# Designing an antibody Fv against 2'-deoxynucleoside 5'-phosphate N-hydrolase 1

The target is 2'-deoxynucleoside 5'-phosphate N-hydrolase 1 isoform X2 from Percomorphaceae.

Target sequence (residues unprefixed): MNVYFCGSIRGGRDDVHVYRRIVQKLQSYGSVLTEHVSCSELTDRVIVAEVTQPSLGVGYELGRAVDMKKKILCLFRPSSGRRLSAMIRGAEDGEMFTVKDYREEEVEKVLEEFFNNLKRT

Starting Fv (heavy chain H: and light chain L:, each numbered sequentially): VH: QVQLVQSGAEVKKPGASVKVSCKASGYTSTNLYIHWVRQAPGQGLEWMGYINLNGDTEKYHQNFKDRVTMTRDTSISTAYMELSRLRSDDTAVYYCARESDALLLLGGMGYWGQGTTVTVSS VL: DIVMSQSPSSLSASVGDRVTITCKSSQSVFSLLFDIYLLAWYQQKPGKSPKLLIYWADFRESGVPDRFSGSGSGTDFTLTISSLQPEDFATYYCQQDYRYITFGQGTKLEIK

Structure prediction before any mutation:
């Protein structure tokens, strides 16, 4: 299984630390790509986006992934004190586009639940 | 302690080929890209391409795509760069390098081999 | 290819000086997906491999002295050495990784 990961690094070292933790767990499910180019050229991809930091680029990529009917997981940390974009919350459909709020210590469990359910479909 | 150790210096004649090795050690198998960068005497750095050690993915700069082949042997964590139809202006130090951050792969090249001098002379 | 133009090509400075080296890219090297500039700075001493100093335009690599800093936005980037030391005699290169990889032509820093 191929996994495409993206997320804004603007928050500095704290965000990078969380992203590494996510990528390390994602590697147990398949090849993980952190490419800065669009996922539109990649087939058989699951998209995992960390969306706590607002990002026009991540939002654009998610919109393209929806149009291409890719499975999407968005991860949001409410502990950041930020409010998740209404556009991302509104895109959730419970099937192809999933939004999960998480605390850092829970992220591996959230990922396990998502990928376990994905295998059943 | 991540290390990239390259094969020794080579002296070649025009028209020959050279194959440089780069052995990566000091880390577990991960999704790693090995880049090849050369430097002619007194000149700057020139990127040649990369190969993924864990996948069958390579990309070459257009200036080299007709003459370069990058390969790997995953069992010994070694990347290879072969340059064919050598010319005198291929005389350079050839480096292998990889990104500092093996998980995100977006940082700069924090690990460099010691360099392999290739001299092409008639 | 994205052309990376460094300035100056060479300079001489004294120990303790503040040194600034600039790098201009021919197009944006900003990653919208990660909100970072894919721009790095390297130091190279004669006969040695390049050493990474700065990545993502302004993040210092581990083990690099804090007198080295990077800055910039758009297409204009700067490496600053706040107080030049004798061991900083070297050639400095900028590098982009937005599309393929290209390096600037280098800036040779000589200590007076």
């Amino acid at each position: 299984m191929n996994v495409y990961f993206c997320g804004s690094i603007r928050g500095g070292r704290d965000d990078v630390h969380v992203y590494r933790r996510i990528v390390q767990k994602l590697q147990s499910y398949g090849s993980v790509l952190t490419e800065h180019v669009s996922c539109s050229e990649l087939t058989d991809r699951v998209i995992v986006a960390e969306v706590t930091q607002p990002s026009l680029g991540v939002g654009y990529e998610l919109g393209r992934a929806v149009d291409m009917k890719k499975k999407i997981l968005c991860l949001f940390r409410p502990s950041s004190g930020r409010r998740l974009s209404a556009m991302i919350r509104g895109a959730e459909d419970g099937e192809m586009f999933t939004v999960k709020d998480y605390r850092e210590e829970e992220v591996e469990k959230v990922l396990e639940e998502f990928f376990n359910n994905l295998k059943r479909t | 302690q991540v290390q990239l150790v390259q094969s020794g210096a080579e002296v070649k004649k025009p028209g020959a080929s050279v194959k440089v090795s780069c052995k990566a050690s000091g880390y577990t198998s991960t999704n790693l890209y090995i880049h090849w960068v050369r430097q002619a005497p007194g000149q700057g750095l020139e990127w040649m391409g990369y190969i993924n050690l864990n996948g069958d993915t390579e990309k070459y700069h257009q200036n080299f795509k007709d003459r370069v082949t990058m390969t790997r042997d995953t069992s010994i964590s070694t990347a290879y760069m072969e340059l064919s139809r050598l010319r005198s202006d291929d005389t350079a130090v050839y480096y292998c390098a990889r990104e500092s951050d093996a998980l995100l792969l977006l940082g700069g090249m924090g690990y460099w081999g010691q360099g392999t001098t290739v001299t092409v002379s008639s | 290819d994205i052309v990376m133009s460094q300035s100056p090509s060479s300079l001489s400075a004294s120990v303790g000086d503040r040194v600034t080296i600039t790098c201009k890219s021919s197009q944006s090297v900003f990653s919208l997906l990660f909100d970072i500039y894919l721009l790095a700075w390297y130091q190279q001493k004669p006969g040695k491999s390049p050493k990474l100093l700065i990545y993502w335009a302004d993040f210092r690599e581990s083990g690099v002295p804090d007198r080295f800093s990077g800055s910039g936005s758009g297409t204009d980037f700067t490496l600053t050495i706040s107080s030049l030391q004798p061991e900083d005699f070297a050639t400095y290169y900028c590098q982009q990784d937005y599309r393929y990889i290209t390096f600037g032509q280098g800036t040779k820093l000589e200590i007076k």

All structures here are computed, so every effect on binding is a prediction rather than a measurement.

## Trial 1

How do L:W56K, L:D97M and L:Y98A alter recognition of the target?

Predicted recognition worsens sharply. In the starting design, L:W56 rests on I9 and V16, L:Y98 meets H36 through packing and a backbone hydrogen bond, and L:D97 grazes H36. The variant has no reliable pose. Losing the aromatic rings may be responsible, but no change is isolated.

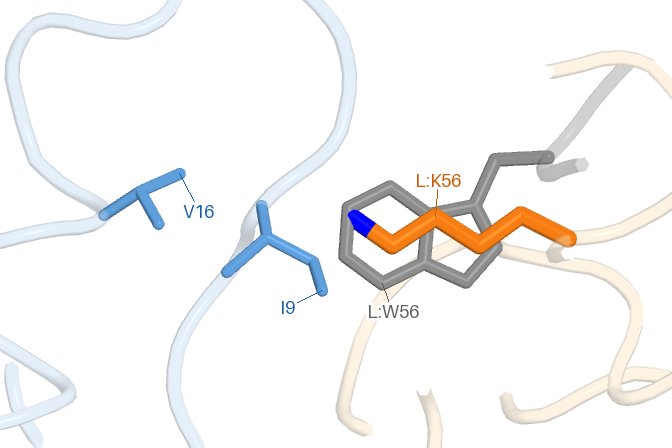
L:W56K beside I9 and V16, with the old side chain gray, the new one orange and target residues blue. Each close-up shows one of several predicted models, with close polar atoms joined by dashes; the text follows the consensus of the predictions, so the two can differ.

## Trial 2

Does the Fv bind better with H:L105K and L:D35I?

No, it is predicted to bind far worse. H:L105 only brushes T34, whereas L:D35 hydrogen-bonds to S8 and S55. Isoleucine's side chain cannot make those bonds, which may be why the variant cannot be placed with confidence.

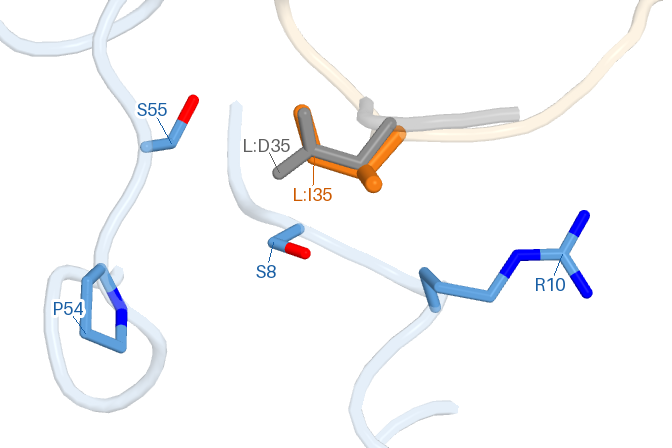
L:D35I with target S8, R10, P54 and S55.

## Trial 3

If the running best acquires H:D101E, H:L104G and L:Y98F, which way does binding move?

Downward, by prediction. H:E101 keeps the salt bridge to R20, and L:F98 still lies against H36, though without the backbone hydrogen bond. H:G104 gives up leucine's hydrophobic contact with V23, a plausible contributor to the decline.

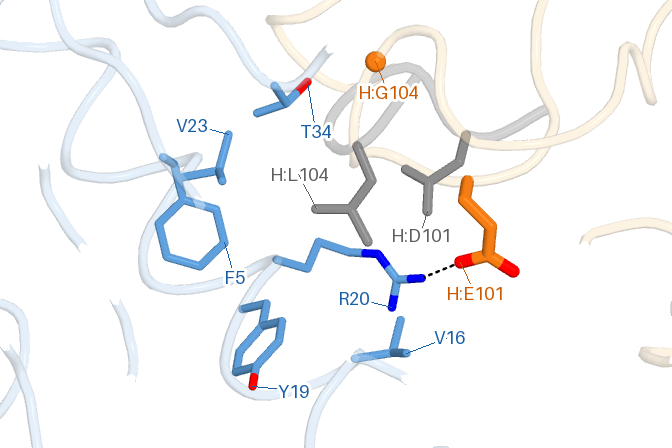
H:L104G and H:D101E near target Y19, R20, V23 and T34.

## Trial 4

What happens to binding with H:L104Y and L:F34H?

Computed binding falls steeply. L:F34 normally nestles among F5, C6, I9, T34 and H36, bonding backbone to backbone with I9, while H:L104 leans on V23. The variant has no convincing pose. Histidine may be too polar for its site, or tyrosine too bulky.

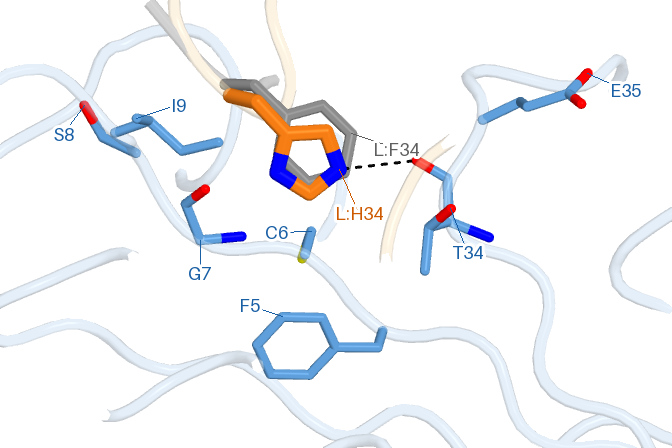
L:F34H among target F5, C6, I9 and T34.

## Trial 5

Do H:L104R, L:S31K and L:D35I make a better, worse or equivalent binder?

A far worse one is predicted. L:S31 hardly reaches H36, but the other changes replace the leucine on V23 and the aspartate bonded to S8 and S55. Either loss could matter, and there is no dependable pose to distinguish them.

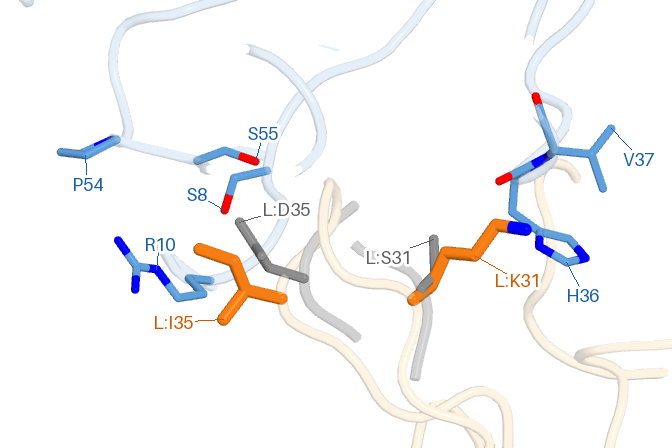
L:D35I and L:S31K laid onto the earlier pose, near target S8, S55 and H36.

## Trial 6

How does H:L104G alone affect recognition?

Modelled recognition worsens. Glycine has no side chain to set against V23, and the pose becomes uncertain. Leucine probably supplies useful hydrophobic packing and may also steady CDR-H3.

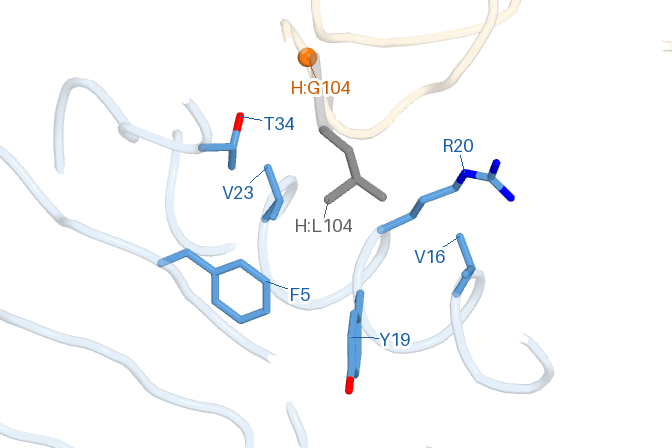
H:L104G near target Y19, R20, V23 and T34.

## Trial 7

Is binding any better with L:L32S?

No, it is predicted to be about the same. Leucine and serine both skim S55, G57 and V58, and the loss of L:Y98's backbone hydrogen bond to H36 has no evident cost. The starting design remains the running best.

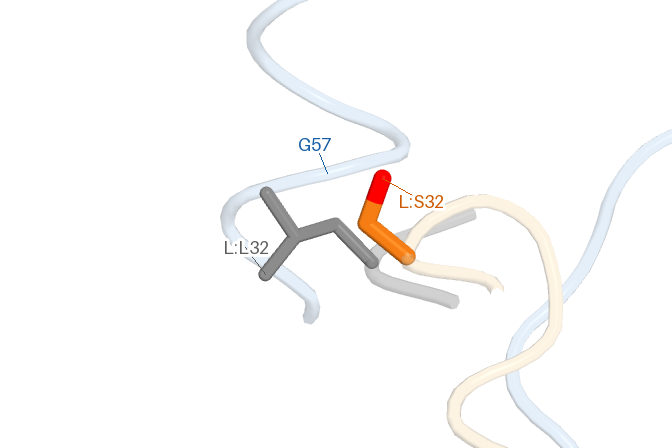
L:L32S beside target G57.

## Trial 8

Suppose the running best gains L:L32S, L:L33Q and L:D97H: where does binding go?

It is expected to rise, and this variant becomes the running best. In CDR-L1, L:L33 lies against H36, V37 and E61, but L:Q33 instead contacts Y4 and C6. Its side chain hydrogen-bonds to the F5 backbone, and its backbone to that of G7. L:S32 now sits on G57 and bonds to E61, while L:H97 makes no lasting contact.

Elsewhere, salt bridges join H:K59 to E35 and L:D58 to R10, L:D35 gains a backbone bond to R10, and L:F34 loses contact with C6 and T34. Since L:L32S alone is neutral, glutamine's ability to bond to the target backbone is an attractive explanation, but the credit belongs to the combination.

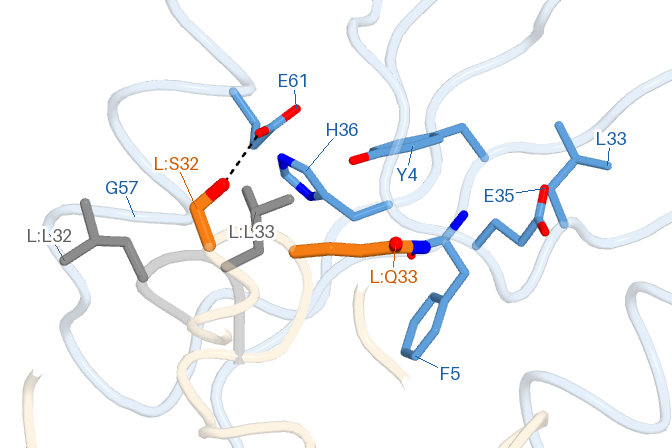
L:L33Q and L:L32S with target Y4, F5, H36, G57 and E61.

## Trial 9

What happens to binding in the L:R60W variant?

Predicted binding stays put, and the change is not kept. Both residues hydrogen-bond to R13 through their own backbone, so the side chain probably matters little. Extra packing elsewhere, on V23, V32 and F5, brings no clear benefit.

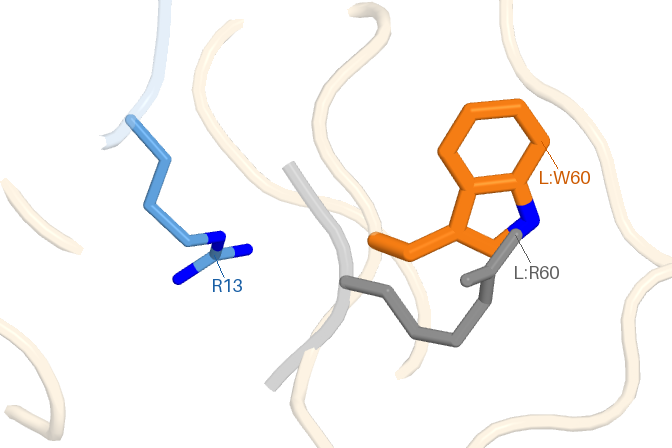
L:R60W beside target R13.

## Trial 10

Is the L:D35Y variant better, worse or equivalent?

It is a much worse binder in the prediction. L:D35 fits against S8 and R10, hydrogen-bonding to S8 and, through its backbone, to R10. With tyrosine, no reliable pose emerges. This single change suggests that the site needs a small polar or acidic residue, consistent with both L:D35I variants.

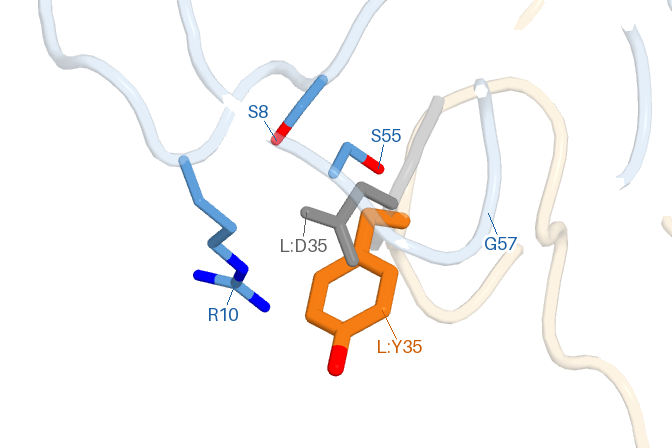
L:D35Y with target S8, R10, S55 and G57.

## Trial 11

How does L:Y37D alter recognition?

Computed recognition improves, and the change joins the running best. Tyrosine only grazes R10, whereas aspartate forms a salt bridge with it, so complementary charge is the likely reason. The pose also shifts: H:L106 meets H36 and L:Q33 bonds to the E35 backbone, while H:K59's salt bridge and L:Y98's packing against H36 disappear.

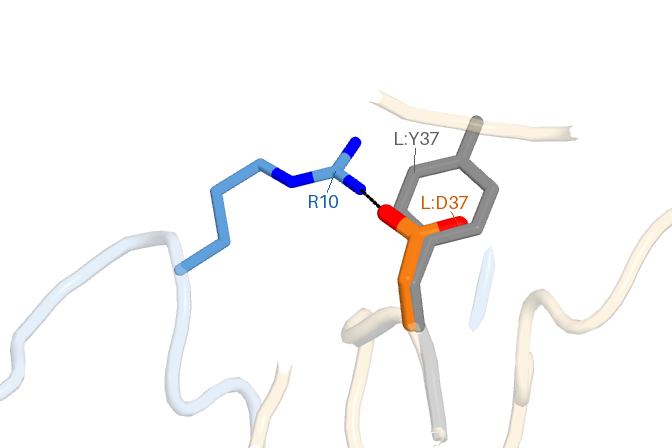
L:Y37D beside target R10.

## Trial 12

Does the Fv bind better with H:N54R and H:L103I?

Yes, better binding is predicted, and both changes are carried forward. H:L103 contacts V23, while H:I103 spreads across R20, V23 and Q24. Neither residue at H:54 holds a steady contact. Isoleucine's branching may fit this helix better, though it is not tested alone. The gain comes despite losing H:L106's contact with H36 and the hydrogen bonds from L:Q33 to E35 and L:D35 to R10.

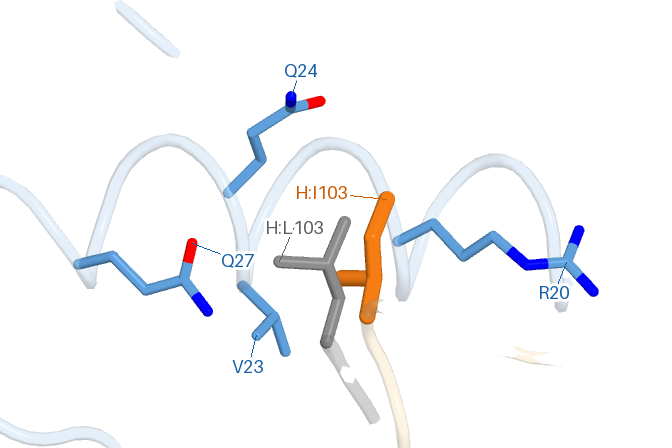
H:L103I with target R20, V23, Q24 and Q27.

## Trial 13

If the running best takes on H:A102F, H:I103L and H:L104G, which way does binding move?

Down, according to the model. H:L104 by now lies against Y19, R20 and V23, with a backbone hydrogen bond to T34, whereas glycine merely brushes T34. H:L103 also gives up Q24. These losses seem to outweigh the new contacts, which include H:F102 on R20 and H:N31 on Q27.

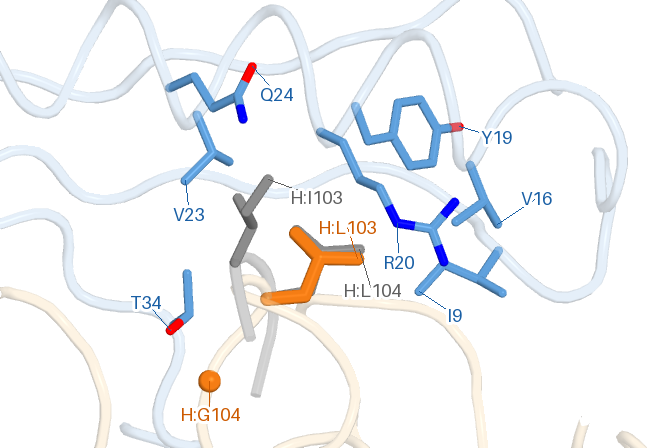
H:I103L and H:L104G near target Y19, R20, V23, Q24 and T34.

## Trial 14

What happens when H:L104G is the only change to this running best?

Predicted binding goes down. Leucine's helix contacts and its bond to T34 vanish, and neighbouring H:I103 loses V23. H:N31 reaches Q27, apparently without compensating. The leucine therefore seems to matter here as it does in the starting design.

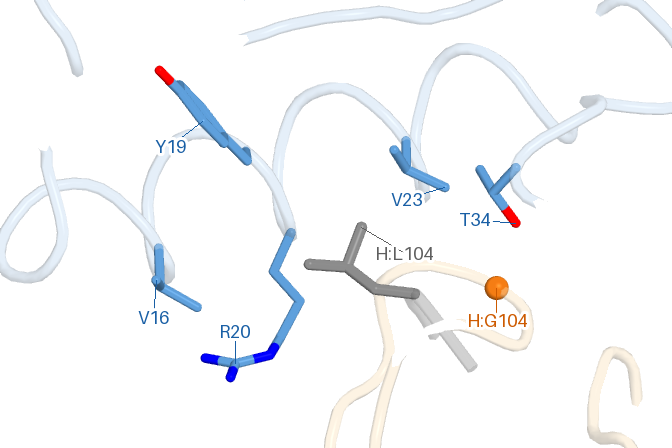
H:L104G with target V16, Y19, R20, V23 and T34.

## Trial 15

Does H:T30Y give a better, worse or equivalent binder?

An equivalent one is expected, so threonine stays. H:T30, in CDR-H1, has no stable contact, and tyrosine only just reaches Q27, probably burying too little surface to help.

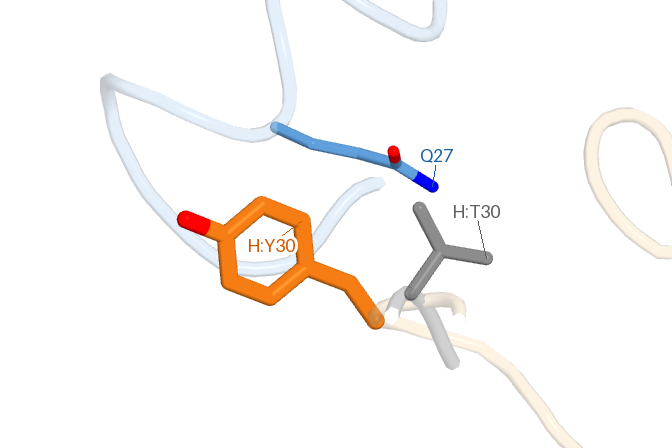
H:T30Y near target Q27, with the old binder laid onto the new pose.

## Trial 16

How do H:L104G and L:Y100G affect recognition?

Predicted recognition worsens. H:G104 holds none of leucine's contacts, and H:D101 loses its salt bridge to R20, although H:I103 picks up Y19. Position L:100 goes from no steady contact to grazing E35. Given its effect alone, H:L104G could account for the decline.

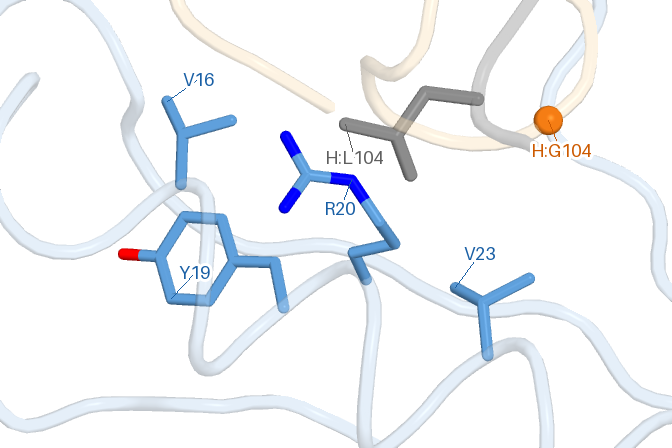
H:L104G beside target V16, Y19, R20 and V23.

## Trial 17

Is binding better with H:G55N and H:T57N?

No, computed binding is about the same, and neither change is kept. Both CDR-H2 positions begin without stable contacts, and afterwards H:N57 merely skims E35. They appear too peripheral for these changes to matter.

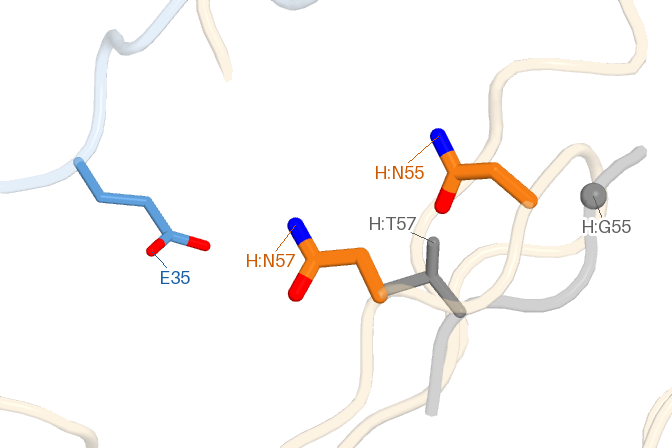
H:T57N and H:G55N with target E35.

## Which design is best overall?

The design from trial 12 carries H:N54R, H:L103I, L:L32S, L:L33Q, L:Y37D and L:D97H. It is predicted to bind far better than the start, with moderate confidence in the modelled interface.

Final sequence: VH: QVQLVQSGAEVKKPGASVKVSCKASGYTSTNLYIHWVRQAPGQGLEWMGYINLRGDTEKYHQNFKDRVTMTRDTSISTAYMELSRLRSDDTAVYYCARESDAILLLGGMGYWGQGTTVTVSS VL: DIVMSQSPSSLSASVGDRVTITCKSSQSVFSSQFDIDLLAWYQQKPGKSPKLLIYWADFRESGVPDRFSGSGSGTDFTLTISSLQPEDFATYYCQQHYRYITFGQGTKLEIK

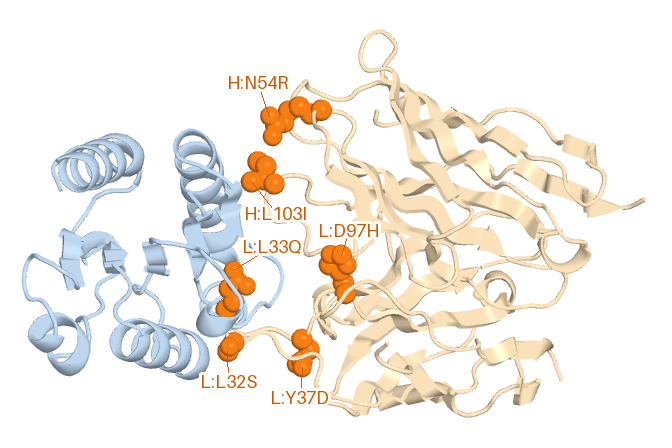
The final complex, with the target pale blue, the binder pale orange and side chains that differ from the start as orange spheres.

## What does this target want from a binder?

In CDR-H3, the predictions favor branched hydrophobic residues, H:I103 and H:L104, against the helix from Y19 to Q24, with acidic H:D101 beside R20.

In CDR-L1, they favor L:S32 and L:Q33, adopted together with L:D97H, as polar partners for E61 and the target backbone. Aromatic L:F34 and hydrophobic L:I36 surround I9, joined by L:W56 from CDR-L2. Small acidic residues suit L:35 and L:37, near S8 and R10, although the L:D37 salt bridge is not among the final model's main contacts. That model also pairs L:D58 with R13 and L:R99 with E41.

The clearest things to avoid are glycine at H:104 and tyrosine at L:35, each of which lowers predicted binding alone. Isoleucine at L:35 and replacing L:F34 or L:W56 also look risky, though that evidence comes only from combined changes.